# Binding a helix end and chain tail on ribosomal protein bS20 with a nanobody

The target is the small ribosomal subunit protein bS20 from a Gemmatimonadota bacterium, a protein that binds 16S ribosomal RNA. The binder is a nanobody, a single antibody domain that reaches its target mainly through three loops, CDR1 to CDR3. Everything below, structures and outcomes alike, was computed; nothing was measured in an assay. Residues are numbered sequentially along each chain.

Target sequence: MPKMKSAKKSLRKSYEQRDRNKHITSTMRSAIKQVREAADATGGQEALARAISVIDVSQKKGVIHKNTASRYKSRLTHFVRGLG

Starting nanobody sequence: QVQLQESGGGLVQAGDSLRLSCAASGRTSSILYVGWFRQAPGKEREFVAGINMRRPITHYADFVKGRFTISRDNVKNTVYLQMNSLKPEDTAVYYCAALLRGGRFSDESSYNYWGQGTQVTVSS

Folding the sequences together gives this model.
Amino acid sequence: MPKMKSAKKSLRKSYEQRDRNKHITSTMRSAIKQVREAADATGGQEALARAISVIDVSQKKGVIHKNTASRYKSRLTHFVRGLG
Amino acid sequence: QVQLQESGGGLVQAGDSLRLSCAASGRTSSILYVGWFRQAPGKEREFVAGINMRRPITHYADFVKGRFTISRDNVKNTVYLQMNSLKPEDTAVYYCAALLRGGRFSDESSYNYWGQGTQVTVSS
């Protein structure tokens, strides 16, 4: 029976998915950091647009829940409004 | 179209205070953010502190916290860096820089105009 072969393939796919999730999370955190490091409203709006896109991708790929994604986008939008 | 002139540098002893000034002239209403950077001999230039010109928002590098305070005088178009409890490792040329378009406060390439620098030397 190829039961052992199937388990080996399943384990390898699990490692690959974990690595993709790690990259997605790192990309999302970097985008959020760029919003918080904005010096002014113009740079903030540009960084916010990129962060919203990355957060939406993270949600679509199942790395974060929709409620977490909505909360992140709301907090970043409010932050950028405070820049002016 | 913007000119920046630093002043207030000098030789002081460890523990002393010093206030740097960055006087802006020209199209000063276009300035969105002013940052202070420093460069010690043999080191890369690094962000020290910065101030948003339109909102009460300031930023400080981690090595500064508690010792330096940035402020602005809108009438004089001048930004100040109050440096307290100075240490020998604070010895550097200090530059002010003006950001006129979108950017990140710690990123040198975001700044459009730079002053000539003022030397701060802290002896032990």

The site posed a mixed chemical problem. On the target, a helix carrying Q34, R36 and the acidic E37 ran into a loop of two small alanines, A38 and A39, and a second acid, D40. Nearby lay the chain's tail, where the greasy L83 sat between G82 and G84. A binder therefore had to satisfy charge, exposed backbone and small nonpolar surfaces together. In the starting model, the nanobody's L32 and Y33 (CDR1) lay against the target's D40 and A39. In CDR2, N52 hydrogen-bonded to the backbone of A39, R55 to the backbone of G82, and I57 rested on L83. In CDR3, G103 and F105 paired backbone to backbone with A39 and E37, while R104 covered Q34 and E37.

1. The first mutant combined F105W and S106R, neighbors in CDR3. F105 paired with the backbone of the target's E37 and packed against E37 and A39; S106 made only marginal contact with E37. The outcome of the two replacements was a predicted gain in binding to the target, and both were carried forward in a new current lead. In the model, W105 kept the contacts of F105 and added a side-chain hydrogen bond to the backbone of E37, while R106 formed a salt bridge with E37. A positive charge facing an acid probably helped, though the two replacements were not separated.

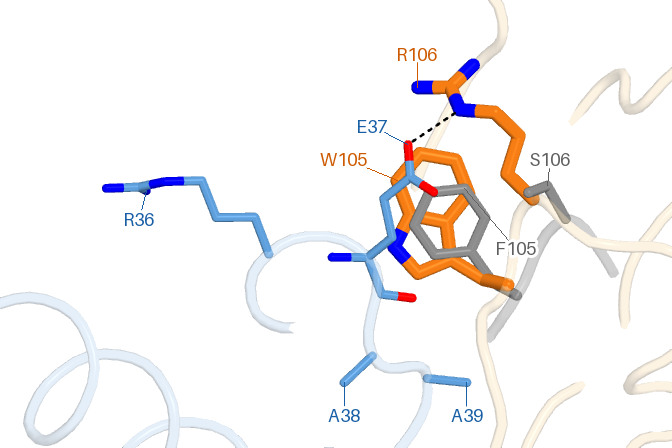
F105W and S106R beside target residues R36, E37, A38 and A39, with the old side chains in gray, the new ones in orange and the target's residues in blue. These views use one predicted model apiece and draw its polar contacts as dashes; the text counts only contacts that most of the models share.

2. The next mutant joined M53W and R55L in CDR2 with L99I in CDR3. M53 had no steady contact with the target, R55 now only grazed G82 and L83, and L99 packed on A39. Scored computationally, the variant earned a predicted verdict of beneficial, and all three replacements entered the current lead. L55 packed on the target's L83, W53 still had no steady contact, and I99 touched A39 and D40 only lightly. The backbone of G103 also gained a hydrogen bond to D40. Leucine against leucine is a natural nonpolar match, which may explain part of the gain, but the three changes came together.

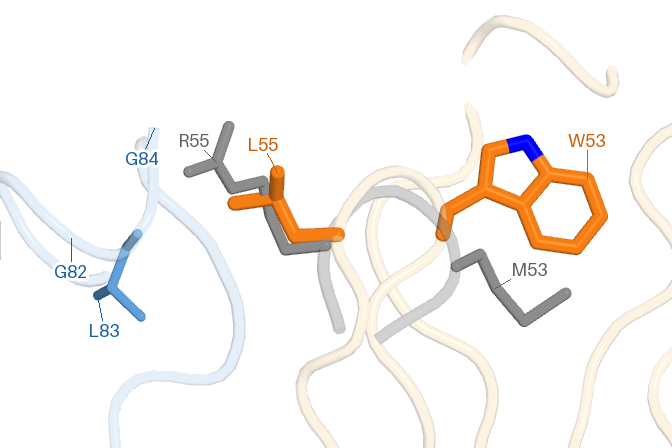
R55L and M53W, with target residues G82, L83 and G84.

3. This mutant carried N52F, L55R and N112D. In the current lead, N52 hydrogen-bonded to the backbone of the target's A39, L55 packed on L83, and N112 had no steady contact. After these replacements, the binder was predicted to bind much more loosely, and the current lead stood. F52 lay against A39, F79 and L83, and R55 hydrogen-bonded to the backbone of G82, but Y33 and W105 lost their packing on A39, and R104 lost its packing on Q34. Phenylalanine cannot replace asparagine's side-chain hydrogen bond, a plausible contributor that this combination cannot isolate.

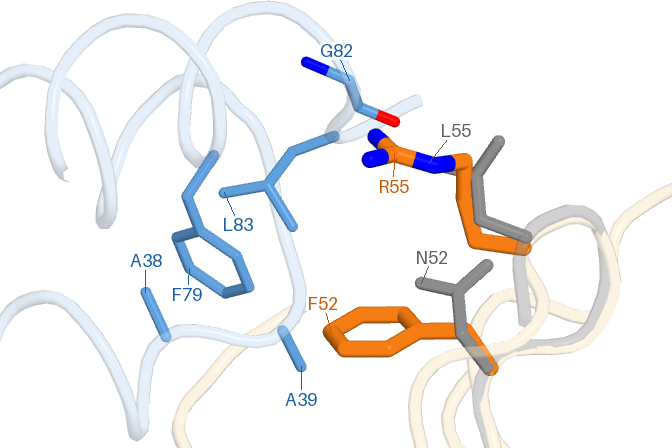
N52F and L55R near target residues A38, A39, F79, G82 and L83, with the old binder laid onto the new pose.

4. Y33P, L55F and R101S came next. Y33 packed on the target's A39, L55 on L83, and R101 made slight contact with T42. Carrying these replacements, the binder was probably much weaker than the current lead, by the same computed ranking, and none was kept. P33 still met A39 and S101 hydrogen-bonded to T42, but F55 had only a marginal contact with G82. The whole pose shifted: L32 left D40, R104 left Q34, and W105 lost its side-chain hydrogen bond to E37's backbone. Proline's rigidity in CDR1 may have contributed, but no single change can be blamed.

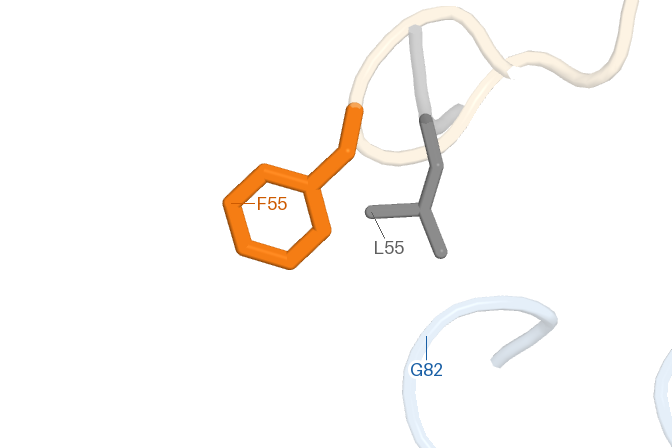
L55F beside target residue G82, with the old binder laid onto the new pose.

5. L55V, I99P and G103P were then combined. L55 packed on the target's L83, I99 lightly touched A39 and D40, and G103 paired with the backbone of A39 while its own backbone also hydrogen-bonded to D40. The outcome of the three replacements was a large predicted loss of binding to the target, leaving the current lead unchanged. The model gave no reliable placement, so the new contacts could not be read. Proline restricts the backbone far more than glycine does, which could have disturbed the pairing at G103, although the other two changes may have mattered too.

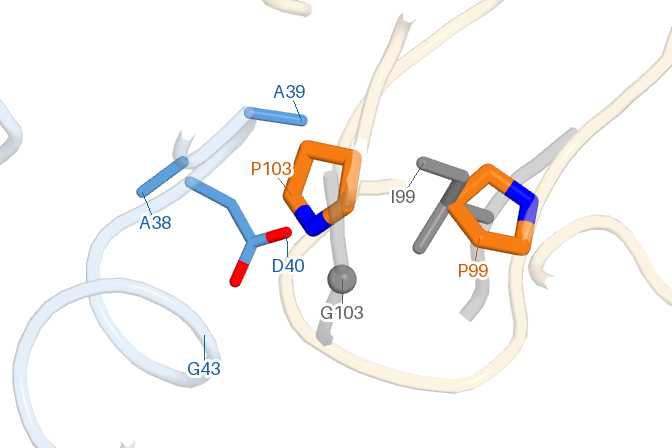
G103P and I99P near target residues A38, A39, D40 and G43, with the variant laid onto the earlier design's pose.

6. A single replacement followed, S110N in CDR3. S110 had no steady contact with the target. Scored by the same computation, the variant drew a predicted verdict of strongly detrimental, and serine stayed in the current lead. The modelled position of the binder was not trustworthy. Because S110 did not touch the target beforehand, the contacts offer no explanation.

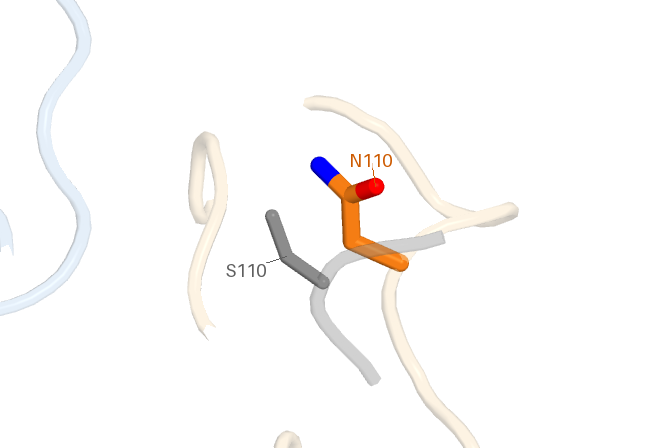
S110N, with no target residue close enough to be drawn.

7. Three adjacent CDR3 positions changed together: W105Y, R106Y and D107E. W105 paired with the backbone of the target's E37, bonded to it through its side chain as well, and packed on E37 and A39. R106 formed a salt bridge with E37, and D107 had no steady contact. After these replacements, the binder was predicted to bind much more loosely, and the current lead was retained. Its new contacts could not be assigned with confidence. Tyrosine is aromatic but smaller than tryptophan, so lost surface at position 105 is one possible cause among three changes.

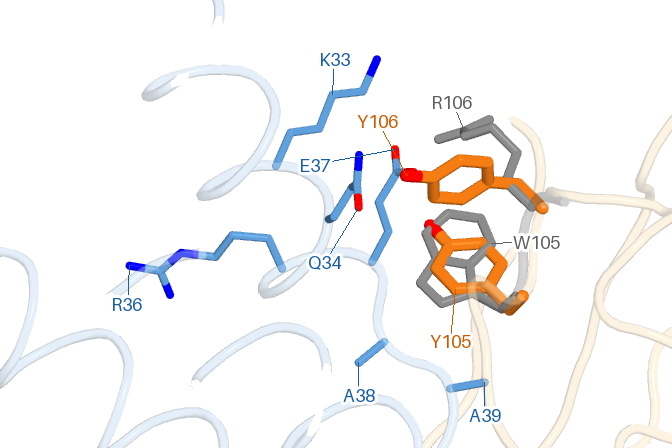
W105Y and R106Y near target residues K33, Q34, R36, E37, A38 and A39, with the variant laid onto the earlier design's pose.

8. L32H, I99F and W105K touched both CDR1 and CDR3. L32 packed on the target's D40, I99 lightly met A39 and D40, and W105 held E37 and A39 as before. Carrying these replacements, the binder was probably far weaker than the current lead, according to the model, and they were set aside. No dependable arrangement of the interface emerged. Lysine could in principle attract E37, but it lacks tryptophan's broad aromatic surface, which may have counted for more; the other two changes leave this uncertain.

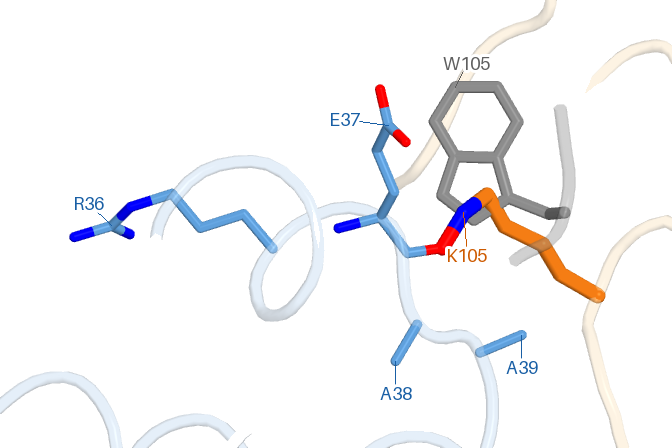
W105K with target residues R36, E37, A38 and A39.

9. This mutant brought together L32I, N52I and I99V. L32 packed on the target's D40, N52 hydrogen-bonded to the backbone of A39, and I99 had light contact with A39 and D40. The outcome of the three replacements was a large predicted loss of binding to the target, and the current lead carried on. The prediction left the binder's placement unresolved. Isoleucine has no polar side-chain group with which to replace the hydrogen bond of N52, a likely weakness, though not one isolated here.

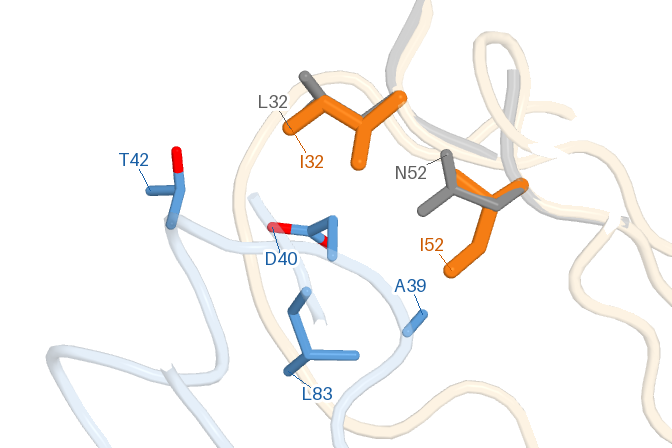
N52I and L32I near target residues A39, D40, T42 and L83, with the variant laid onto the earlier design's pose.

10. G103T was tried alone. G103 paired backbone to backbone with the target's A39, and its backbone also hydrogen-bonded to D40. Scored computationally, the variant received a predicted verdict of strongly detrimental, and glycine remained. No pose was clear enough to show what T103 touched. With nothing else altered, the predicted loss belongs to this replacement; threonine adds side-chain bulk and limits backbone freedom, either of which could have upset so close a contact.

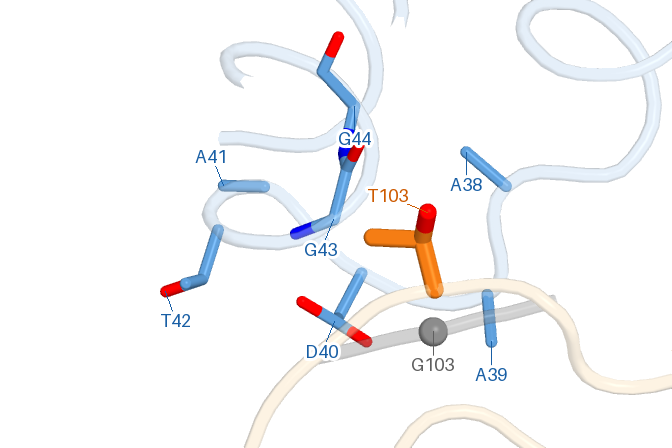
G103T near target residues A38, A39, D40, A41, T42, G43 and G44, with the variant laid onto the earlier design's pose.

11. R104K was also a lone replacement. R104 packed on the target's Q34 and E37 and formed a salt bridge with E37. After R104K, the binder was predicted to bind much more loosely, and the current lead kept its arginine. The modelled interface was too uncertain to assign contacts to K104. Lysine keeps the positive charge but lacks arginine's broad, flat end group, so charge alone was probably not enough.

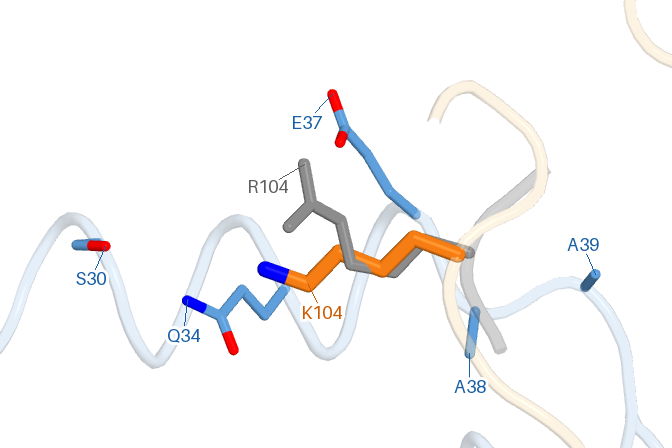
R104K near target residues S30, Q34, E37, A38 and A39, with the variant laid onto the earlier design's pose.

12. L32I, R101N and R104T were combined next. L32 packed on the target's D40, R101 grazed T42, and R104 packed on Q34 and E37 while forming its salt bridge with E37. Carrying these replacements, the binder was probably much weaker than the current lead, as computed, and none was adopted. The new contacts remained undefined. Threonine is short and uncharged, so it could not reproduce the salt bridge of R104, a likely part of the loss.

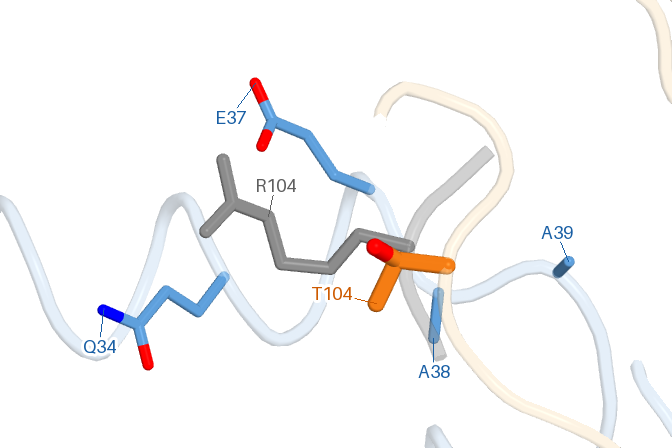
R104T with target residues Q34, E37, A38 and A39.

13. N52D, G103Y and R106I formed the next set. N52 hydrogen-bonded to the backbone of the target's A39, G103 paired with A39 and bonded to D40 through its backbone, and R106 formed a salt bridge with E37. The outcome of the three replacements was a large predicted loss of binding to the target, so the current lead did not change. The model could not place the binder convincingly. Tyrosine puts a large side chain where glycine had none, a plausible source of crowding, but the other changes cloud the reading.

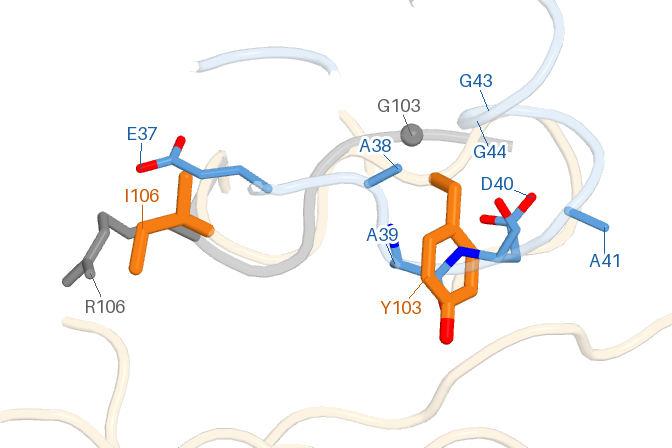
G103Y and R106I near target residues E37, A38, A39, D40, A41, G43 and G44, with the variant laid onto the earlier design's pose.

14. Y33P, L55V and G103D spanned all three loops. Y33 packed on the target's A39, L55 on L83, and G103 made its backbone bonds to A39 and D40. Scored by computation, the variant was given a predicted verdict of strongly detrimental, and the current lead was left intact. Its contacts could not be established. Aspartate adds both a side chain and a negative charge near the target's acidic D40, which probably did not help, though its share of the loss is unknown.

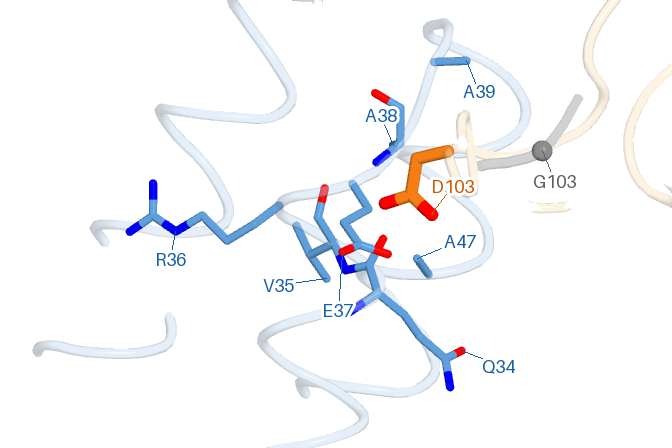
G103D near target residues Q34, V35, R36, E37, A38, A39 and A47, with the variant laid onto the earlier design's pose.

15. L32S was a single replacement in CDR1. L32 packed its nonpolar side chain on the target's D40. After L32S, the binder was predicted to bind more tightly, and S32 joined the current lead. S32 kept the packing and added a hydrogen bond to D40. Elsewhere, R101 packed on T42, R106 packed on E37 as well as bridging to it, and the backbone bond to D40 passed from G103 to G102. A small polar side chain probably suited the acid better than a greasy one.

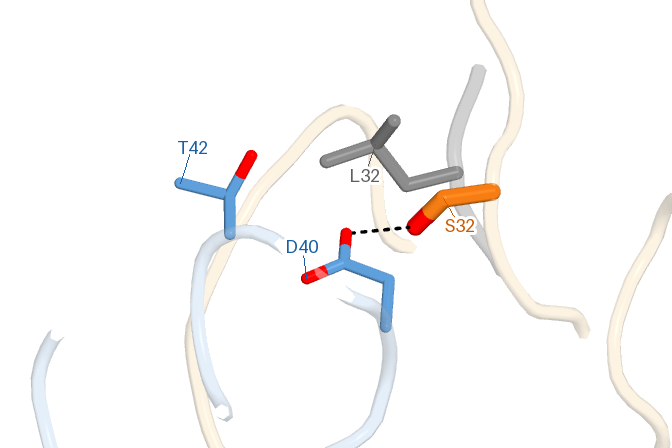
L32S with target residues D40 and T42.

16. R106N was tested by itself. R106 packed on the target's E37 and formed a salt bridge with it. Carrying R106N, the binder was probably no different from the current lead, by prediction, and R106 was retained. N106 still packed on E37 and replaced the salt bridge with a hydrogen bond. That polar contact may have made up for the lost charge.

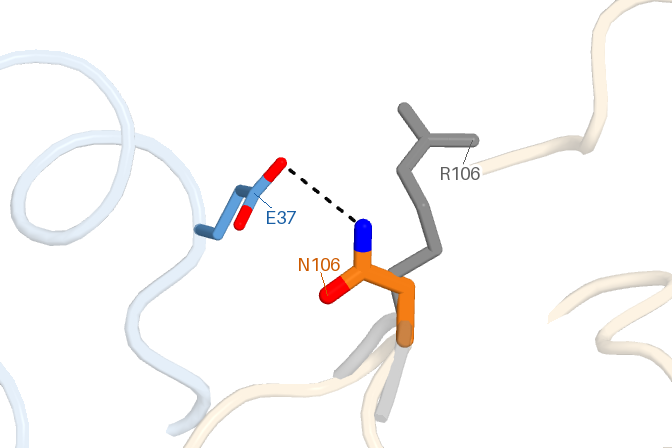
R106N with target residue E37.

The overall best design was therefore the one that had gained L32S, M53W, R55L, L99I, F105W and S106R. It was predicted to bind far better than the starting nanobody, with a confidently modelled interface.

Final nanobody sequence: QVQLQESGGGLVQAGDSLRLSCAASGRTSSISYVGWFRQAPGKEREFVAGINWRLPITHYADFVKGRFTISRDNVKNTVYLQMNSLKPEDTAVYYCAAILRGGRWRDESSYNYWGQGTQVTVSS

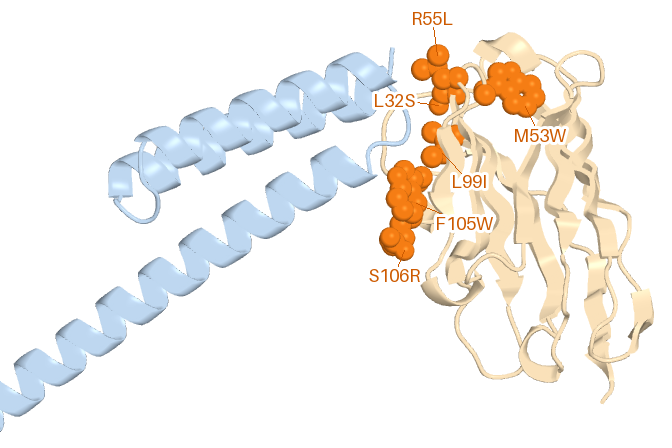
The whole final complex, with the target in pale blue, the binder in pale orange and the side chains that differ from the start shown as orange spheres.

What this target wants, as far as the predictions show, is a polar and charged CDR3 grip on E37, close backbone contact along A39 and D40, and a nonpolar touch on L83. The clearest evidence comes from single replacements. Position 103 favored glycine: threonine alone brought a large predicted loss, and proline, tyrosine and aspartate fared no better in combinations. Position 104 favored arginine over lysine, so matching the charge of E37 did not suffice. Position 32 favored a small polar serine facing D40 over leucine. Position 106 was more forgiving, with arginine and asparagine predicted about equal, both able to make polar contact with E37.

Other lessons are more tentative because edits came together. Position 105 appeared to want tryptophan, whose broad aromatic side chain also bonded to the backbone of E37; mutants with tyrosine or lysine there fell far behind. Asparagine at 52 looked worth keeping for its bond to A39, since phenylalanine, isoleucine and aspartate all appeared in failing combinations. Leucine at 55 suited L83, while tyrosine at 33 remained the safer choice over proline. Finally, the predictions favor caution even away from the contacts: S110 touched nothing on the target, yet replacing it with asparagine was predicted to cost a great deal.